The target was the late embryogenesis abundant protein LEA-2 subgroup domain-containing protein from Alistipes.

Target sequence: MKRLHILCLALLAAATLSGCHRYLAREVRIVPKDIETYGSAGADVTLHVANRGGRPLRFEAAALSLAYDGGEVLRATLRDTVTVASGWEGDVRMRCRLRVPDRAALYAVQRKLQRAETQRMTVSFALRLRVGDAVKKIGRRRMPLSDFLNTFGLRPEDLLTDSE

Starting minibinder sequence: EEEEEEDEESERRTEIIFAIVLNTILKILFVLFISAIYFFLDGGDEDEGRREARRFIRRAFRSLRDSERLAAELLQEEES

Predicted starting complex, target first:
Amino acid sequence: MKRLHILCLALLAAATLSGCHRYLAREVRIVPKDIETYGSAGADVTLHVANRGGRPLRFEAAALSLAYDGGEVLRATLRDTVTVASGWEGDVRMRCRLRVPDRAALYAVQRKLQRAETQRMTVSFALRLRVGDAVKKIGRRRMPLSDFLNTFGLRPEDLLTDSE
Amino acid sequence: EEEEEEDEESERRTEIIFAIVLNTILKILFVLFISAIYFFLDGGDEDEGRREARRFIRRAFRSLRDSERLAAELLQEEES
Repeated sequence: MKRLHILCLALLAAATLSGCHRYLAREVRIVPKDIETYGSAGADVTLHVANRGGRPLRFEAAALSLAYDGGEVLRATLRDTVTVASGWEGDVRMRCRLRVPDRAALYAVQRKLQRAETQRMTVSFALRLRVGDAVKKIGRRRMPLSDFLNTFGLRPEDLLTDSE
Repeated sequence: EEEEEEDEESERRTEIIFAIVLNTILKILFVLFISAIYFFLDGGDEDEGRREARRFIRRAFRSLRDSERLAAELLQEEES
């Protein structure tokens, strides 16, 4: 009977760990490392990813954009699916396609950010992430940039200083 | 002509500034994106991820503030 109790506990533990949300929270760590840009057409994003559980991760689609006053300023999209095997840890390179429809708009955003002016700036993002056989879609559309900064305890004016 | 050389150098400076601005803004957006993933997952110890994201964002904004100076230094090195 000891094997039956152990099996029941293992099944219960597996059930609590089988949720896509909980797996990502407990078994996965993602740390940004670097971004290299190649003109206005491409970028390589390097992440350090630790996948310590028994399920593979697949980054199937990703998109990220910045808009000012409703007009798209910059857009990045993942070119290729990226897979992180179960139990694997290391650096992964995510190749992205970039679009900058209007370089003048990018410069205007730069100048406003240099003055900590974030009004009318919005961010949109979408991620399709597969954990084993389960798919998780994460995304927001036209989220104010200030709300993003507030997520990290940052206000726009905090960006004008070098202190932590 | 000297005007053509000045126009070419001005265009090179503009391209360097563009590259710095693009890279910096993209770094800011990307760190926000990664940290939003952690926020929406609502699990684990997110304080380490948030502190690293803050440092990365501040570093990127420092580069943005210094972009014209960095571009001028790069152009000066090419001329030397």

All structures and effects on binding were predicted by computation rather than measured.

## Design 1: D42R

In helix 1 of the binder, D42 only grazed target H21. The D42R swap left predicted binding neither stronger nor weaker, and it was not kept. The arginine hydrogen-bonded to the backbone of target A25 and V28, but lay close to target R29. Repulsion between the positive charges may have offset the new bonds.

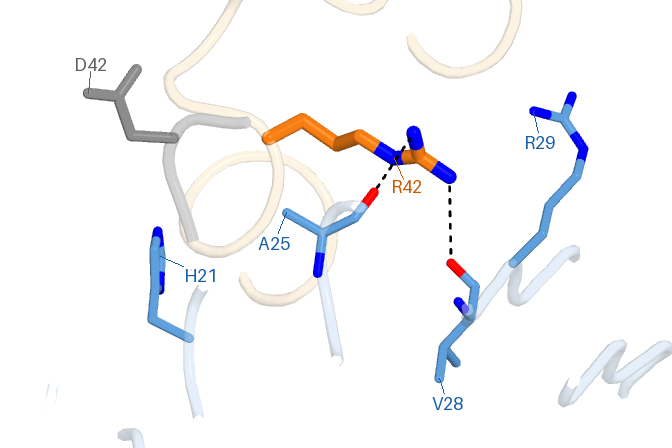
D42R near target H21, A25, V28 and R29, with the old side chain gray, the new one orange and target residues blue. Here and below, any dashes link polar atoms that lie close in one sampled model; the text goes by what most predictions agree on, which may be fewer bonds.

## Design 2: L64Y

Binder L64, in helix 2, rested against target Q110, L113 and Q114, and its backbone hydrogen-bonded to Q114. The L64Y swap was neutral with respect to predicted affinity and was set aside. The tyrosine formed a hydrogen bond to Q110 but gave up the L113 contact and the bond to Q114, plausibly an even trade.

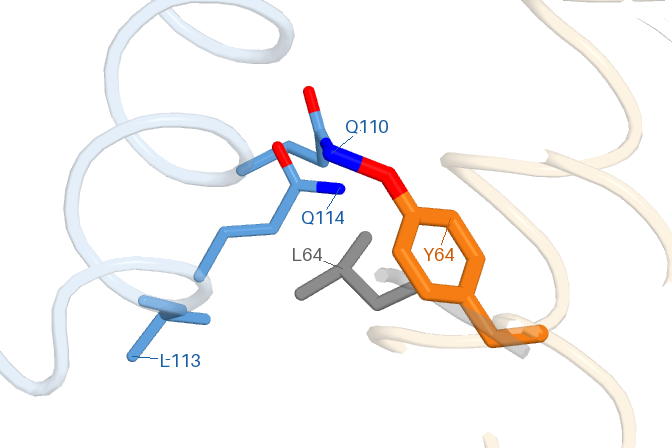
L64Y beside target Q110, L113 and Q114.

## Design 3: L41M and R55W

Binder L41, in helix 1, touched target H21 and L24, with a backbone hydrogen bond to H21. Binder R55, in helix 2, scarcely reached target E164. Judged against the parent sequence, the best design so far, the computed effect of L41M with R55W was neutral, and neither was kept. Methionine exchanged H21 for target I138, probably replacing one modest contact with another, while tryptophan remained at the fringe.

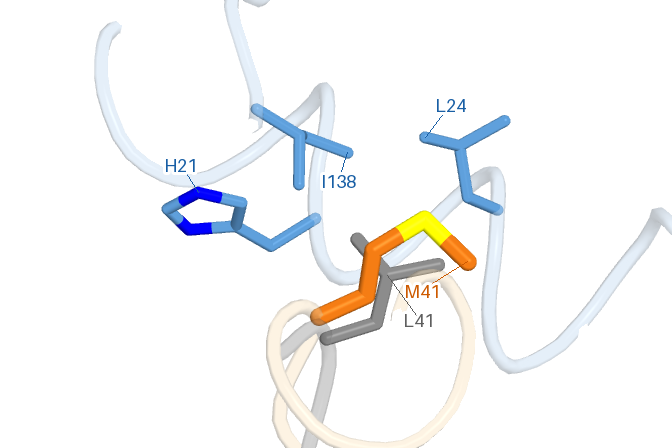
L41M among target H21, L24 and I138.

## Design 4: R54I

Binder R54, in helix 2, lay against target F152 and L154 and hydrogen-bonded to the F152 backbone. With R54I, modelled binding came out about equal to that of the parent sequence, which was retained. Isoleucine preserved the packing without the hydrogen bond, suggesting that the nonpolar stem of the arginine mattered more than its charged tip.

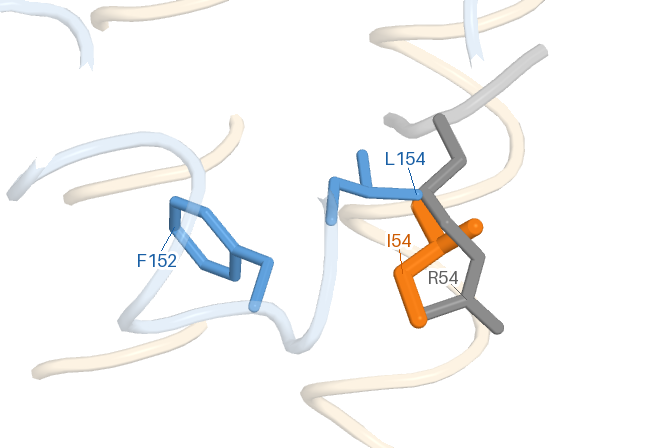
R54I beside target F152 and L154, with the old binder laid onto the new pose.

## Design 5: F30I and D42R

In helix 1, binder F30 sat among target P32, I35, V45 and L47, while binder D42 brushed target H21. Together, F30I and D42R appeared to improve predicted binding, and both entered the parent sequence.

The isoleucine kept the I35 and V45 contacts, binder I34 now reached P32, and the arginine rested on target A25. Because D42R alone had been neutral, the gain probably depended on F30I, by itself or in concert with the arginine. A smaller hydrophobic side chain may have let the helix settle better against the target's strands.

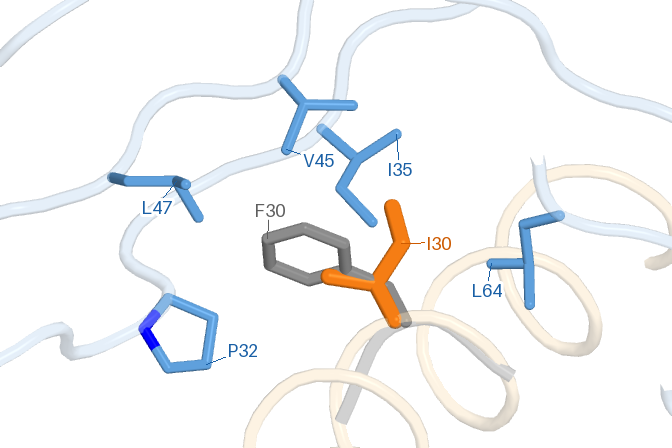
F30I among target P32, I35, V45, L47 and L64.

## Design 6: V21L and Y38A

Both swaps lay in helix 1. Binder V21 contacted target L106, Y107 and Q110, while binder Y38 touched target R29 and I30 and hydrogen-bonded to the latter's backbone. The variant carrying V21L and Y38A was predicted to be a far worse binder than the parent sequence and was dropped.

No reliable bound arrangement emerged, so new contacts could not be assessed. Leucine may have crowded the target helix, or alanine may have removed an anchor; the two effects could not be separated.

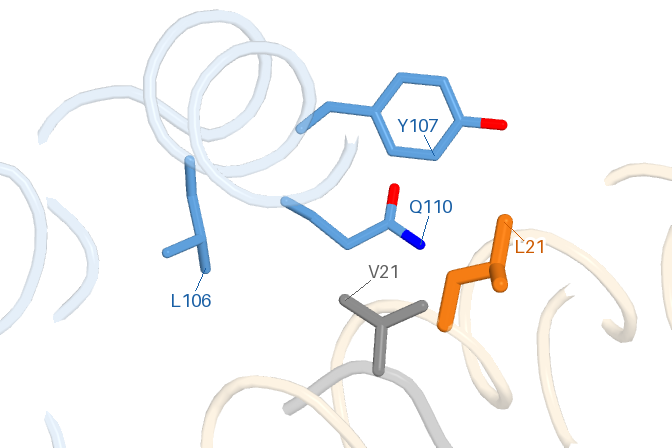
V21L with target L106, Y107 and Q110.

## Design 7: F18I

Binder F18, in helix 1, was surrounded by target S40, V100, R103, L106 and Y107. The predicted effect of F18I was that binding became far weaker, and the swap was discarded. The binder could no longer be placed on the target with confidence. A short, branched side chain probably could not fill the space occupied by the broad aromatic ring.

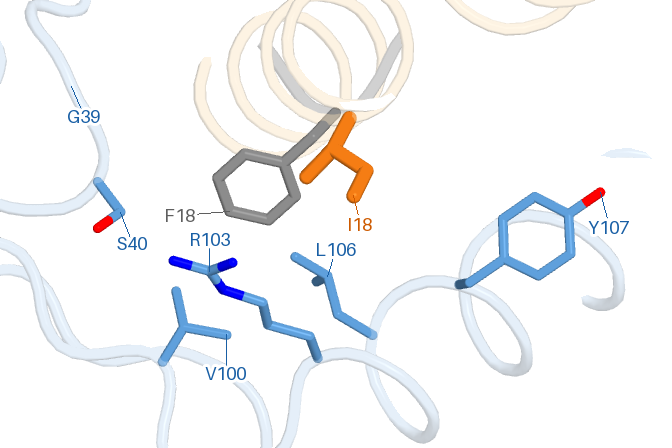
F18I with target G39, S40, V100, R103, L106 and Y107.

## Design 8: L26W

Binder L26, in helix 1, met a hydrophobic patch formed by target I35, L74 and L98. The L26W swap reduced predicted affinity and was not kept. Tryptophan still touched L98 but otherwise lay against target T37, A43, A76 and C96, and binder N23 lost its hydrogen bond to the target I35 backbone. The large ring seemed to fit only by disturbing its neighbors.

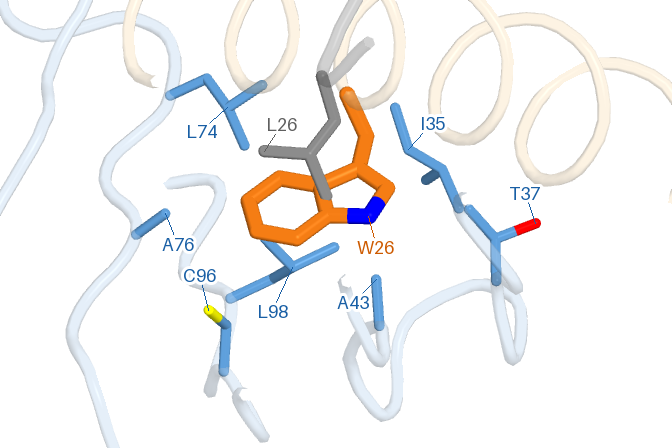
L26W among target I35, T37, A43, L74, A76, C96 and L98.

## Design 9: L26Q and I37E

Binder L26 occupied the same patch, and further along helix 1, I37 touched target L127. Judged against the parent sequence, the effect of L26Q with I37E was a reduction in computed binding, and both were dropped.

Glutamine left target I35 and L74 and hydrogen-bonded to the backbone of target G39 and G42, while glutamate stayed against L127. Burying polar groups costs them their interactions with water, so either swap could have been responsible.

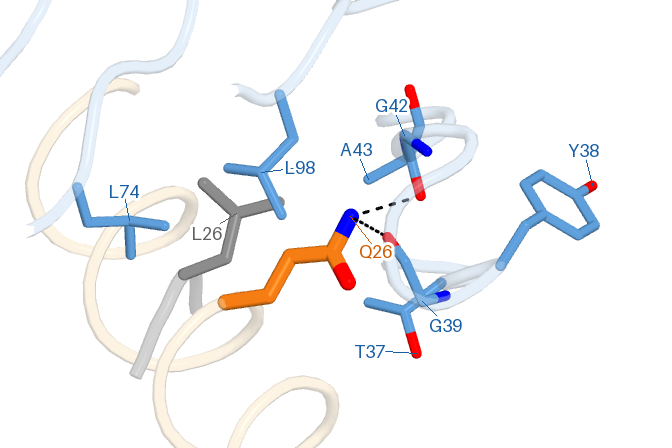
L26Q near target T37, G39, G42, L74 and L98.

## Design 10: I30T and L41I

In helix 1, binder I30 contacted target I35 and V45. Binder L41 touched target L24 and I138, with a backbone hydrogen bond to target H21. With I30T and L41I, predicted binding came out weaker than for the parent sequence, which stayed unchanged.

The smaller, more polar threonine lost V45, while the new isoleucine kept its packing but touched H21 without the hydrogen bond. Thinner packing at position 30 was a plausible cause, although neither swap was tested alone.

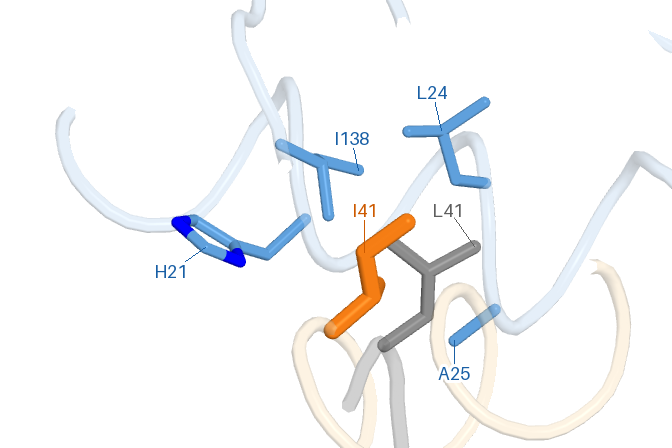
L41I among target H21, L24, A25 and I138.

## Design 11: F39Y

Binder F39, in helix 1, leaned on target T151 and F152. F39Y appeared to improve modelled binding and was carried forward. Tyrosine kept both partners, and its hydroxyl made no evident hydrogen bond to the target, so the local contacts did not explain the gain. Elsewhere, binder L29, S35 and E68 gained contacts with target S65, F148 and Q114, respectively, perhaps through a small shift in seating.

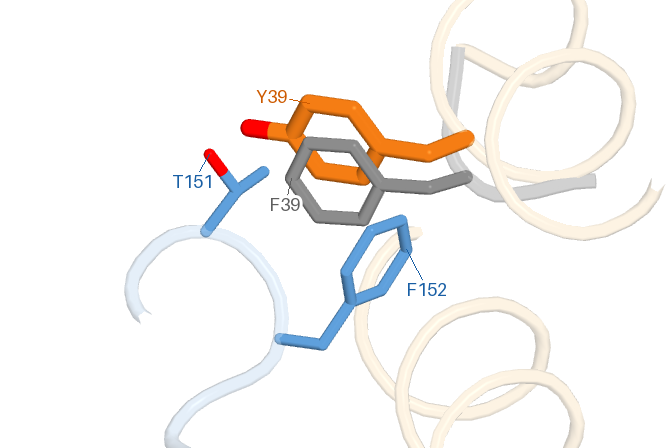
F39Y beside target T151 and F152.

## Design 12: E68D

Binder E68, in helix 2, touched and hydrogen-bonded to target Q114. The E68D variant was predicted to be a better binder than the parent sequence and replaced it. Aspartate formed a salt bridge with target R111, and binder S67 gained hydrogen bonds to target Q110 and Q114. The shorter acid probably helped by pairing with a positive charge while leaving Q114 free for the serine.

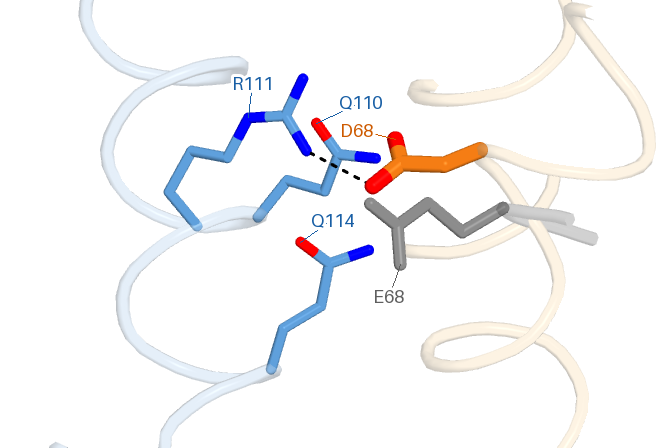
E68D near target Q110, R111 and Q114.

## Design 13: L64I

Binder L64, in helix 2, still lay against target Q110, L113 and Q114. The expected effect of L64I was that binding became neither stronger nor weaker, so leucine stayed. Isoleucine retained those partners and the backbone hydrogen bond to Q114, suggesting that the site was indifferent to where the side chain branched.

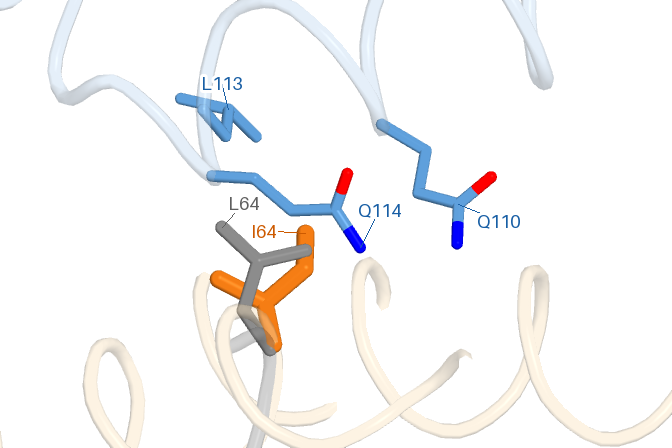
L64I beside target Q110, L113 and Q114.

## Design 14: G43A and R50A

Binder G43, in the loop between the helices, made only glancing contact with target H21, while binder R50, in helix 2, rested on target F152. Together, G43A and R50A greatly reduced predicted affinity and were discarded.

Neither alanine touched the target consistently, and binder I25, L29 and F33 lost contacts with target L74, S65 and A62, respectively. Glycine allows backbone angles that alanine resists, so the loop may have been strained, but losing the arginine's packing could also have been responsible.

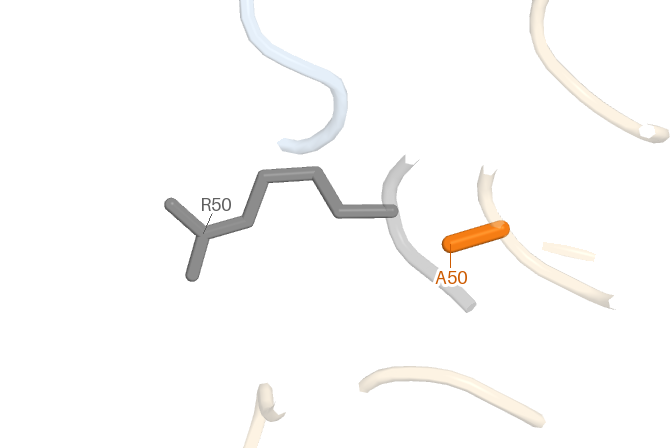
R50A, with the old binder laid onto the new pose and no target residue near enough to draw.

## Design 15: R58K

Binder R58, in helix 2, touched target E164 and hydrogen-bonded to the backbone of target D158 and S163. Judged against the parent sequence, the predicted effect of R58K on binding was neutral, and arginine was retained. Lysine lay against target L154 and D162 and bonded to the backbone of target T161 and S163. Either long, positive side chain seemed to suit this acidic tail.

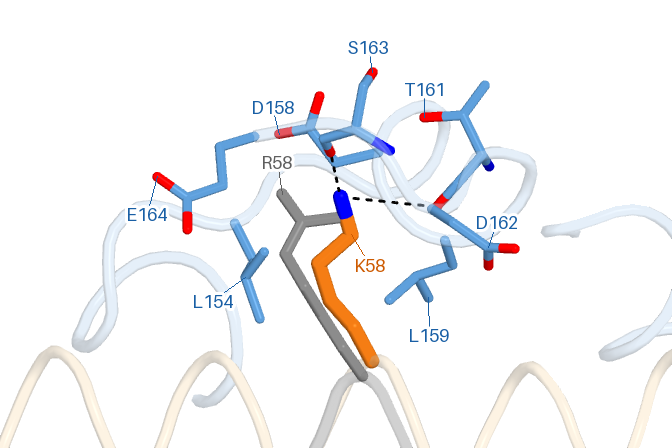
R58K near target L154, D158, T161, D162, S163 and E164.

## What the predictions favored

The best sequence was design 12, which carried F30I, F39Y, D42R and E68D. It was predicted to bind far better than the starting minibinder, with a confidently modelled interface.

Final sequence: EEEEEEDEESERRTEIIFAIVLNTILKILIVLFISAIYYFLRGGDEDEGRREARRFIRRAFRSLRDSDRLAAELLQEEES

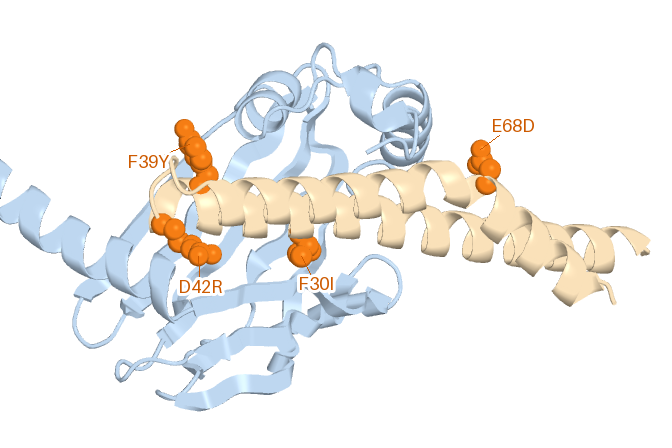
The final complex, with the target pale blue, the binder pale orange and side chains that differ from the start as orange spheres.

The predictions favored a long hydrophobic face on binder helix 1, with an aromatic ring at position 18, leucine at 26, isoleucine at 30 and tyrosine at 39. Binder L22, I25, L29 and F33 extended that face but were never varied. On helix 2, they favored aspartate at 68, within reach of target R111. Binder positions 54, 58 and 64 were more tolerant, accepting alternatives that kept nonpolar bulk at 54 and 64 and positive charge at 58. Arginine at 42 brought no predicted gain alone.

The predictions argued against replacing the ring at binder position 18 with isoleucine or enlarging 26 to tryptophan. They also disfavored polar residues at 26, 30 and 37, and strongly disfavored V21L with Y38A and G43A with R50A, although these warnings came from paired swaps and could not be assigned to single positions.